The target is a bacterial DUF3303 domain-containing protein, or possibly one domain of it. Its binding site spans one face of a helix, the neighbouring strands and nearby loop residues, mixing nonpolar and charged side chains. The binder is a nanobody (VHH).

Target sequence: MRKIKLLWDFRGEDAKETAKHHTIHLKEFAQIENLSFHEIDIQEKNPMLFSAFITIDEKDMKTFRDALKPHRGELAD

Starting nanobody: QLQLVESGGGLVQAGGSMRLSCAASRNTYFPGTGWHRQAPGKQRELVAKIIFGRIDYADSVKGRFTISRDNTKNTVYLQMNSLKVEDTAVYYCAAREFISRTLYWGQGTQVTVSS

The two are predicted to dock like this:
Amino acid sequence: MRKIKLLWDFRGEDAKETAKHHTIHLKEFAQIENLSFHEIDIQEKNPMLFSAFITIDEKDMKTFRDALKPHRGELAD
Amino acid sequence: QLQLVESGGGLVQAGGSMRLSCAASRNTYFPGTGWHRQAPGKQRELVAKIIFGRIDYADSVKGRFTISRDNTKNTVYLQMNSLKVEDTAVYYCAAREFISRTLYWGQGTQVTVSS
Repeated sequence: MRKIKLLWDFRGEDAKETAKHHTIHLKEFAQIENLSFHEIDIQEKNPMLFSAFITIDEKDMKTFRDALKPHRGELAD
Repeated sequence: QLQLVESGGGLVQAGGSMRLSCAASRNTYFPGTGWHRQAPGKQRELVAKIIFGRIDYADSVKGRFTISRDNTKNTVYLQMNSLKVEDTAVYYCAAREFISRTLYWGQGTQVTVSS
């Protein structure tokens, strides 16, 4: 089963803090719904652009997409 | 800037085999990829697709063609065996992005089967 990274992009002076808050939401969602994930973290492209992400199994993609409405999806290792 | 690039086409004798590849220029997630073909004077038709691990083939190629993918690369393959002159066409790969639902097409690769 392929692993998929779902991402949310945040821009501006508060991008890092907004991305960090979003990861808290991702962790809470996965816990409440009893869903597995591989990794939740943020990533920096520059000081004004951060992403929050969650890495999941492809089988769970529709569930996460429909509930959380990610901005982008990438094939993960 | 995302591109799908087909490779592996060319000239082959009837009864022969050929393998096509479709590589994405980025690691964008596609739940599935399909192979289509267009013979001269005909409409483009679906040949094979793989979506969430489900595989479907056109009736005309069942048992002769096999679609597969490399789970560690963003690459999909079409293995074509027992080729017939009727398989002569330009072969295209296509993929729909799951989030945006944008449909991407490759530029195509020519497959010519000589008798």

Residues are numbered sequentially along each chain, not by an antibody scheme. The target's helix presents Glu58, Lys59, Met61, Lys62 and Arg65, its strands supply Ile4, Leu6 and His71 through Leu75, and its loops add Arg2 and Pro70. The nanobody meets this surface mainly through its variable loops, CDR1, CDR2 and CDR3.

All structures and substitution effects here come from computation, not measurement. Each mutant is built from and compared with the reference, the best design so far, beginning with the starting nanobody.

Estimate whether Pro31→Leu with Phe98→Asp improves, impairs or maintains binding. It likely impairs it. In the reference, Pro31 in CDR1 only grazes the target's Arg2 and Glu58, while Phe98 in CDR3 rests against its Met61, Lys62 and Arg65. The mutant cannot be placed reliably on the target. Losing proline's rigidity or trading a ring for a small acid could each be responsible.

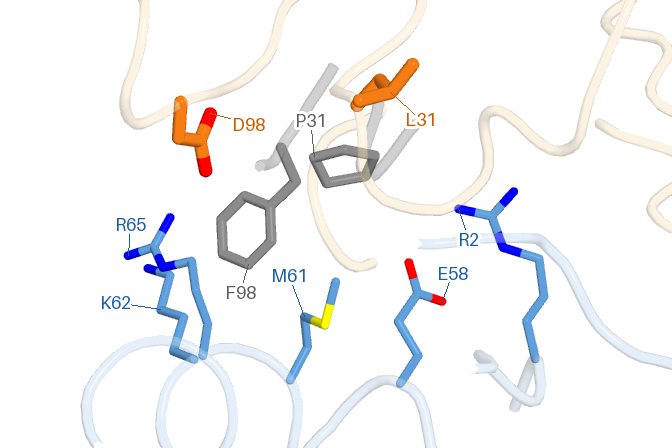
Pro31→Leu and Phe98→Asp laid onto the reference pose, with old side chains gray, new ones orange, and target Arg2, Glu58, Met61, Lys62 and Arg65 blue. The close-ups each come from a single predicted structure, whose polar contacts are dashed; the description keeps to bonds found in a majority of the models.

Consider Phe52→Arg in CDR2. Does it raise, lower or preserve binding? It raises predicted binding, and this mutant becomes the reference. Phenylalanine lies against target Glu58, whereas arginine reaches target Met61, despite the like charge of nearby Lys62. The binder's Pro31 also meets Met61, and its Phe98 exchanges target Lys62 for Leu6 and gains a backbone hydrogen bond to Arg65. These adjustments may outweigh a lost backbone bond between binder Asn27 and target Leu75.

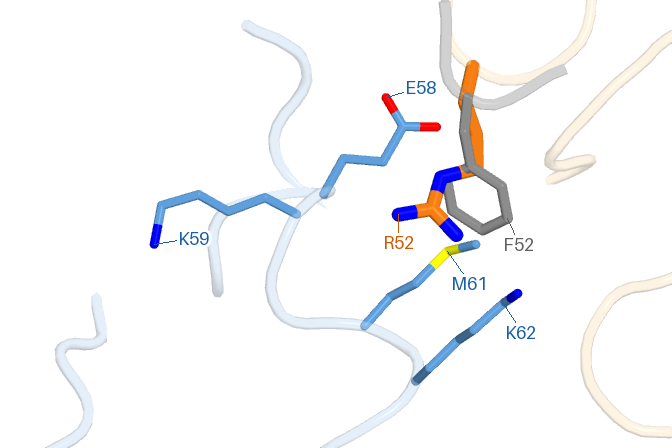
Phe52→Arg beside target Glu58, Lys59, Met61 and Lys62.

Briefly: what do Glu97→Asp and Phe98→Val together do to binding? They are predicted to improve it, and both are carried forward. Neither acid at CDR3 position 97 makes steady contact with the target, and valine keeps target Met61 while giving up Leu6 and Arg65. Elsewhere, binder Asn27 regains its backbone bond to target Leu75, framework Asn71 hydrogen-bonds to target Arg2, and binder Ile99 reaches target Leu6. This comparison alone cannot divide the credit.

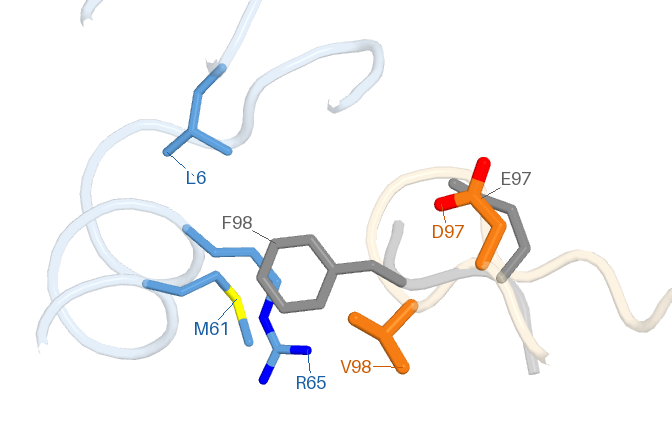
Glu97→Asp and Phe98→Val with target Leu6, Met61 and Arg65.

Estimate whether Tyr29→His in CDR1 improves, impairs or maintains binding. It likely impairs it severely. Tyrosine nestles among the target's Ile4, Glu58, Met61, Gly73 and Glu74, hydrogen-bonding to Glu58 and pairing its backbone with that of Gly73. The mutant has no dependable pose. Histidine's smaller, more polar ring probably cannot bridge strand and helix in the same way.

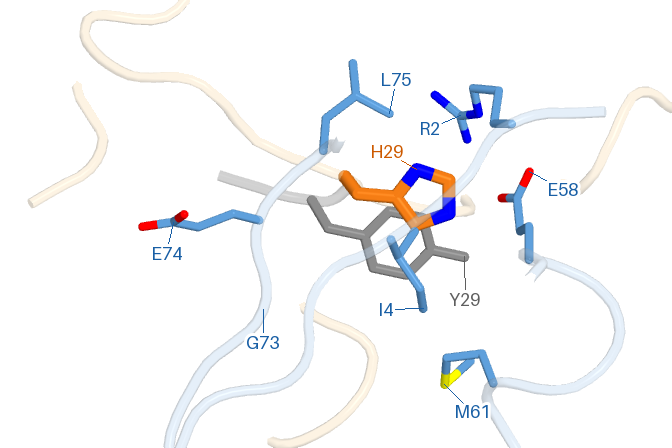
Tyr29→His laid onto the reference pose, among target Ile4, Glu58, Met61, Gly73 and Glu74.

Consider Arg52→Leu. Does it raise, lower or preserve binding? It lowers predicted binding sharply. In the current reference, Arg52 lies against target Glu58, and with leucine the complex is too uncertain to read. A purely nonpolar side chain may be a poor match for this charged part of the helix.

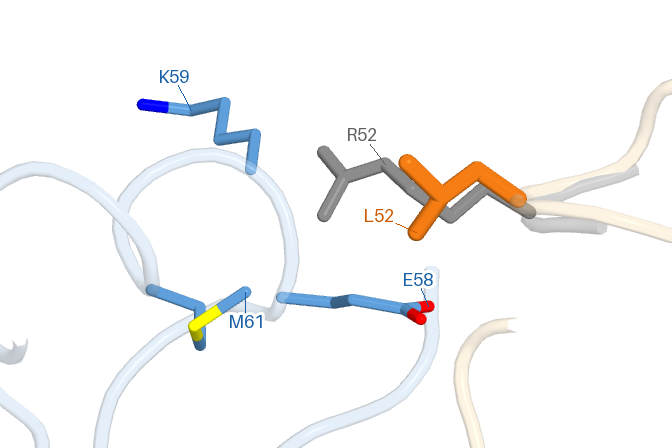
Arg52→Leu laid onto the reference pose, near target Glu58, Lys59 and Met61.

Briefly: how do Phe30→Val and Ser100→Tyr together affect binding? They are predicted to impair it greatly. In CDR1, the backbone of Phe30 hydrogen-bonds to target Arg2, while Ser100 in CDR3 just brushes target His71. No trustworthy arrangement emerges for the mutant. Branched valine might distort CDR1, or tyrosine might crowd the interface, but the effects cannot be separated.

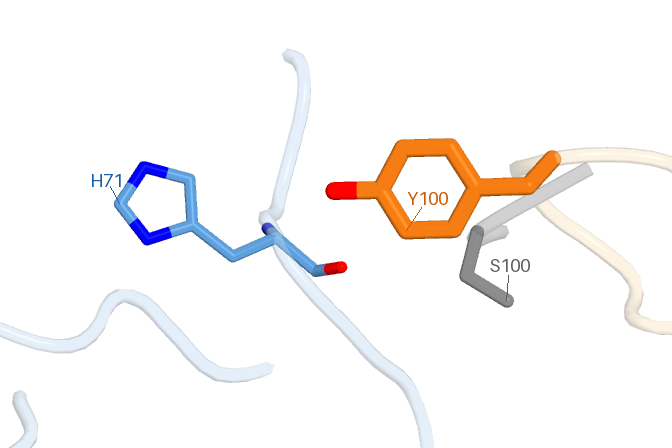
Ser100→Tyr laid onto the reference pose, beside target His71.

Estimate whether Val98→Trp improves, impairs or maintains binding. It likely impairs it. Tryptophan touches target Met61, as valine does, and finds no new partner. Meanwhile binder Arg52 leaves target Glu58, binder Ile99 leaves target Leu6, and framework Asn71 loses its hydrogen bond to target Arg2. The bulky ring appears to unsettle the rest of the interface.

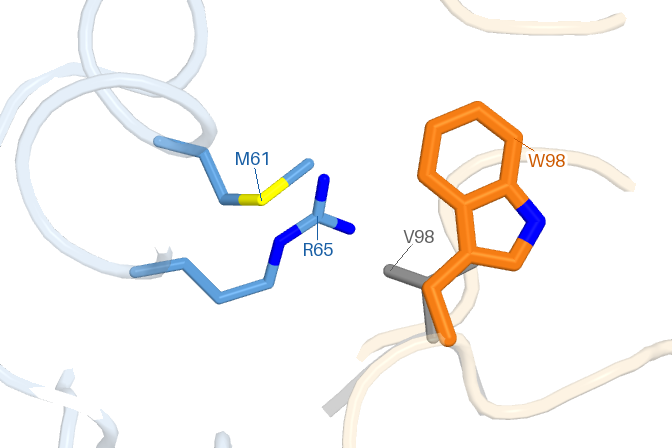
Val98→Trp with target Met61 and Arg65.

Consider Phe30→Ile. Does it raise, lower or preserve binding? It lowers modelled binding. The backbones of binder Phe30 and Pro31 hydrogen-bond to target Arg2 in the reference. In the mutant those bonds disappear and Ile30 only skims Arg2. Phenylalanine may therefore act indirectly, holding CDR1 in a shape that a side chain branched close to the backbone disfavors.

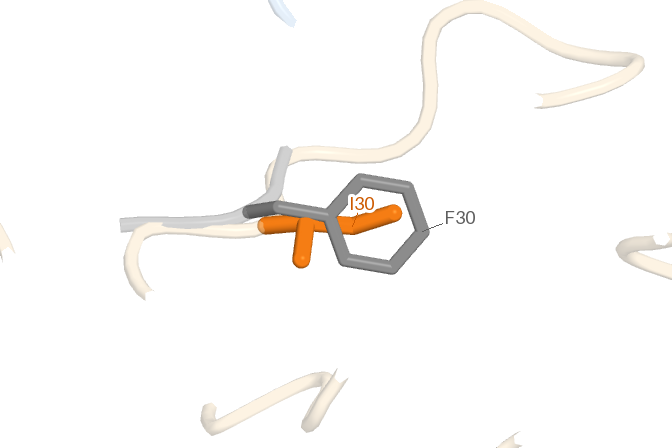
Phe30→Ile, with no target residue near enough to be drawn.

Briefly: Arg52→Tyr and binding? The prediction is a large impairment. Arginine's contact with target Glu58 gives way to a complex with no reliable geometry. A rigid, neutral ring may be a poor replacement for a flexible, charged chain here, though there are no new contacts to confirm it.

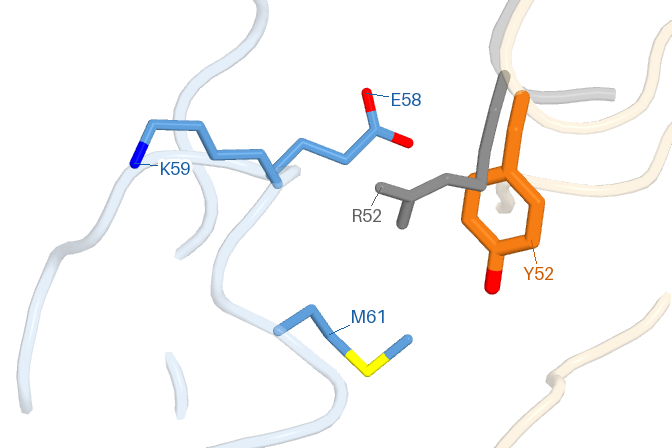
Arg52→Tyr laid onto the reference pose, near target Glu58, Lys59 and Met61.

Estimate whether Val98→Tyr with Ile99→Trp improves, impairs or maintains binding. It likely impairs it. Tyrosine adds target Arg65 to valine's contact with Met61. Tryptophan keeps isoleucine's target partners, Leu6, Met61, Arg65, Pro70, Arg72 and Gly73, and adds His71 and a hydrogen bond to the Pro70 backbone. However, the binder's Asn27 and Asn71 lose hydrogen bonds to target Leu75 and Arg2, respectively. Extra bulk in CDR3 may come at the cost of polar contacts elsewhere.

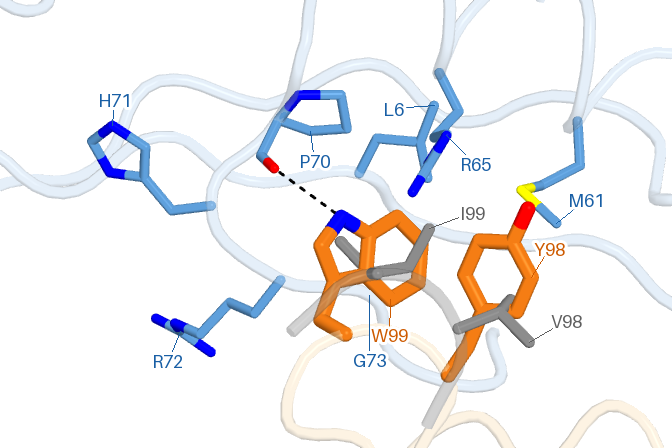
Val98→Tyr and Ile99→Trp with target Leu6, Met61, Arg65 and Pro70 through Gly73.

Consider Val98→Phe. Does it raise, lower or preserve binding? It raises predicted binding, making this mutant the reference. Where valine reaches only target Met61, phenylalanine also meets Leu6, Arg65, Arg72 and Gly73, and its backbone hydrogen-bonds to Arg65. Binder Ile99 withdraws from target Leu6 and Met61 and picks up His71. The phenyl ring seems to fill a space too large for valine and awkward for tryptophan. This design also differs from the earlier Phe52→Arg mutant only by Glu97→Asp and ranks above it, suggesting that Asp97 helps, perhaps by shaping CDR3.

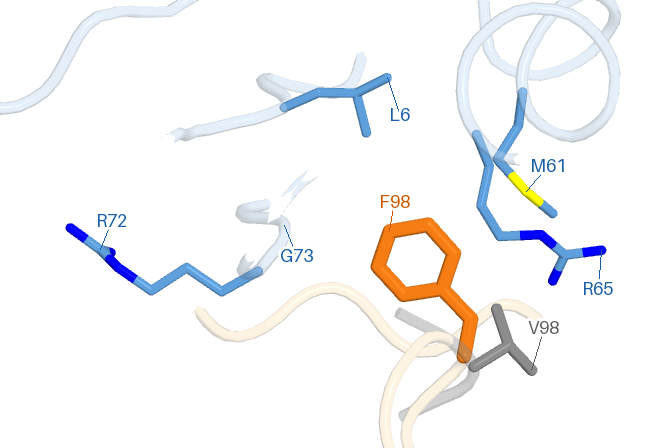
Val98→Phe with target Leu6, Met61, Arg65, Arg72 and Gly73.

Briefly: what do Pro31→Gln and Phe98→Leu together do to binding? They are expected to impair it greatly. In the reference, the Pro31 backbone bonds to target Arg2 and Phe98 covers the patch around target Met61. The mutant's placement is uncertain. Glutamine may loosen CDR1 and leucine may underfill the patch, but neither is tested alone.

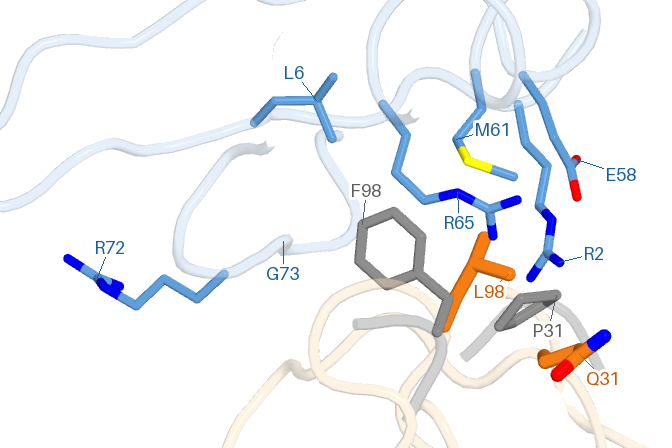
Pro31→Gln and Phe98→Leu with target residues including Arg2, Leu6, Met61 and Arg65.

Estimate whether Arg52→His improves, impairs or maintains binding. It likely impairs it severely. Histidine, shorter and mostly uncharged, hardly reaches target Glu58, against which arginine rests. The disturbance seems to spread, since binder Tyr29 and Pro31 lose their contacts with target Arg2, and binder Phe98 parts from target Leu6.

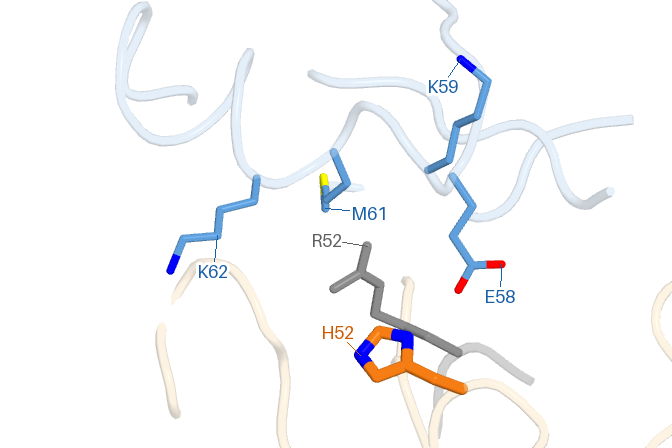
Arg52→His beside target Glu58, Lys59, Met61 and Lys62.

Consider Asn27→Gly in CDR1. Does it raise, lower or preserve binding? It lowers predicted binding steeply. Asparagine sits against target Leu75 and hydrogen-bonds to that residue's backbone through both its own backbone and its side chain. The mutant yields no credible pose. Glycine removes the side chain and adds flexibility, which probably releases this end of the loop.

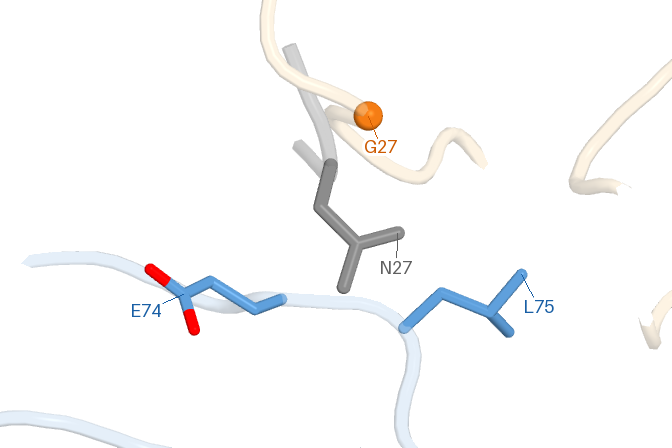
Asn27→Gly laid onto the reference pose, beside target Glu74 and Leu75.

Briefly: how do Tyr29→Trp and Phe30→Gln together affect binding? The computed effect is a large impairment. Tyr29 fits between the target's helix and strands, and the Phe30 backbone holds target Arg2, but the mutant's contacts cannot be assigned. Tryptophan is wider and lacks tyrosine's hydroxyl for bonding to target Glu58, while glutamine removes a ring that may support the loop. Either could account for the loss.

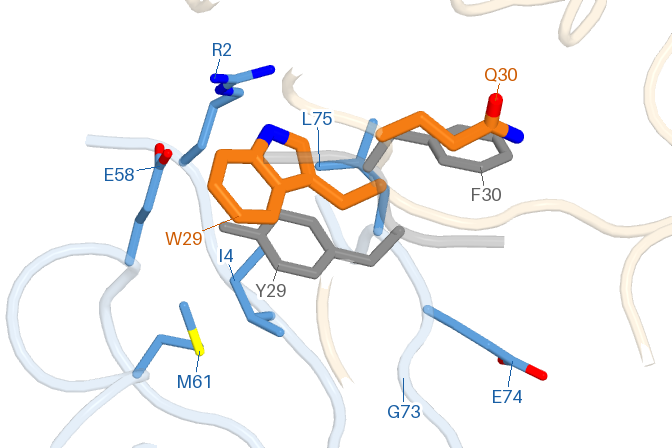
Tyr29→Trp and Phe30→Gln with target residues including Arg2, Ile4, Glu58 and Gly73.

Estimate whether Arg52→Asp improves, impairs or maintains binding. It likely maintains it, and the reference keeps arginine. Arginine touches target Glu58 but lies near the like-charged Lys62, whereas aspartate gives up that contact and has Glu58 as its like-charged neighbour. The contacts do not explain the near tie, which argues against simple attraction to Glu58. A surface bearing both charges may accept either sign.

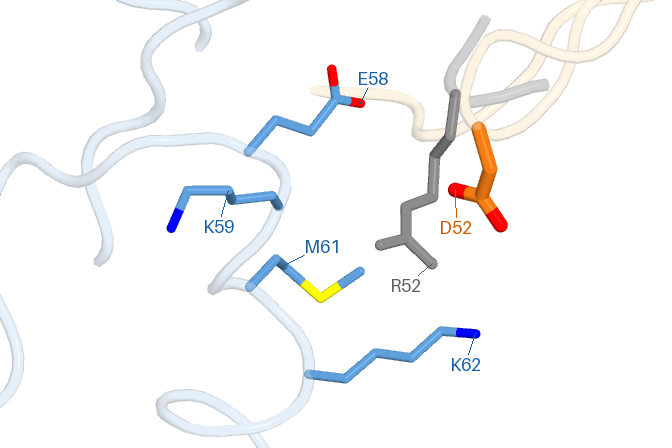
Arg52→Asp beside target Glu58, Lys59, Met61 and Lys62.

Consider Arg52→Tyr again, now with Phe98 in the binder. Does it raise, lower or preserve binding? It lowers predicted binding, though by less than with Val98. Tyrosine spreads over target Glu58, Met61 and Lys62, while binder Ile99 loses target His71. The ring covers more of the helix than arginine does, but may screen charged groups from water without compensating them.

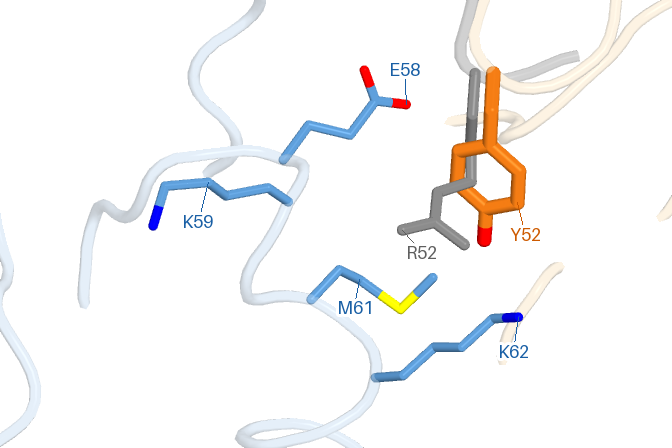
Arg52→Tyr beside target Glu58, Lys59, Met61 and Lys62.

Briefly: what do Thr28→His and Ile99→Phe together do to binding? They are predicted to impair it greatly. Either residue at CDR1 position 28 only skirts target Gly73 through Leu75. Phenylalanine at 99 gains target Leu6, Met61 and Gly73 and drops His71, so it may compete for the patch that binder Phe98 occupies. Binder Asn27 also stops resting against target Leu75, and binder Tyr29 leaves target Arg2. Neither substitution can be blamed alone.

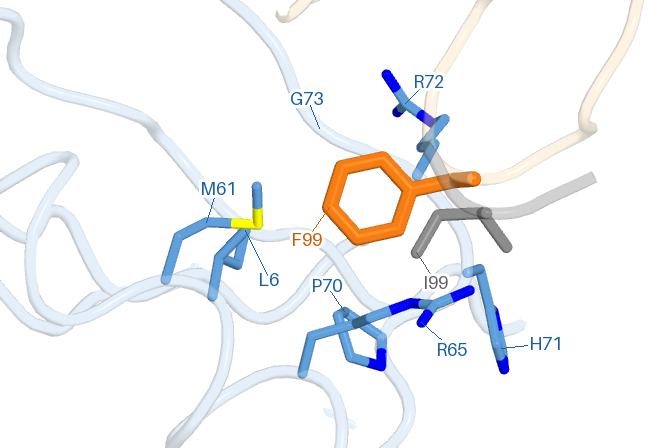
Ile99→Phe with target Leu6, Met61, Arg65 and Pro70 through Gly73.

Estimate whether Asn27→Ser improves, impairs or maintains binding. It likely impairs it severely. Serine keeps the backbone pairing with target Leu75 but loses asparagine's side-chain hydrogen bond and close fit there. Framework Asn74 also leaves Leu75, binder Tyr29 leaves target Arg2, and binder Phe98 loses its bond to target Arg65. Together with the glycine mutant, this suggests that the reach of the amide side chain matters.

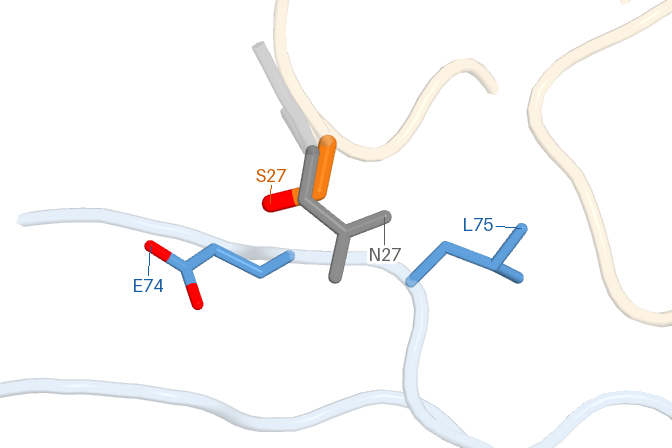
Asn27→Ser beside target Glu74 and Leu75.

The best design overall carries Phe52→Arg and Glu97→Asp, with position 98 back at its starting phenylalanine. Its predicted binding is far better than that of the starting nanobody, and its interface is modelled with moderate confidence.

Final nanobody: QLQLVESGGGLVQAGGSMRLSCAASRNTYFPGTGWHRQAPGKQRELVAKIIRGRIDYADSVKGRFTISRDNTKNTVYLQMNSLKVEDTAVYYCAARDFISRTLYWGQGTQVTVSS

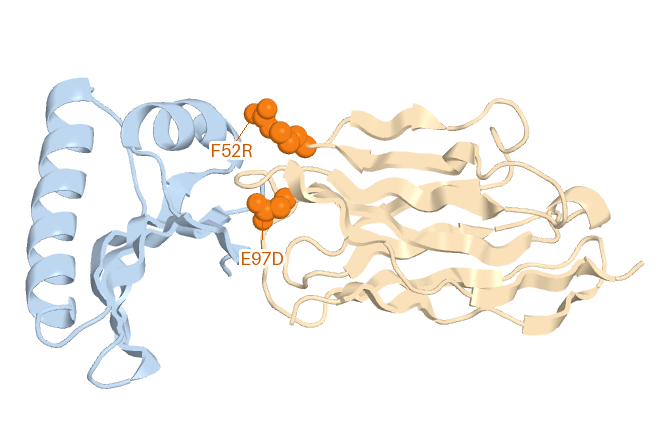
The whole final complex, with the target pale blue, the binder pale orange and the side chains that differ from the start as orange spheres.

For this target, the predictions favor a binder anchored through CDR1 and CDR3. In CDR1, they favor Asn27 for its hydrogen bonds to target Leu75, and Tyr29 for linking target Gly73 on the strand to Glu58 on the helix. Binder Phe30 and Pro31 present their backbones to target Arg2, although the case for proline rests on double mutants. In CDR3, they favor Phe98 over valine or tryptophan on the patch formed by target Leu6, Met61 and Arg65. The binder's Ile99 fits alongside it, and Asp97 appears to help without steady target contact. At CDR2 position 52, they favor a charged side chain, with arginine and aspartate about equal.

The predictions argue against leucine, histidine or other aromatic rings at binder position 52, a shorter side chain at 27, histidine at 29 and isoleucine at 30. Aromatic rings at 99 are also suspect, though they appear only in double mutants. Above all, they disfavor added bulk that gains local contact while loosening the binder's hold on target Arg2 and Leu75.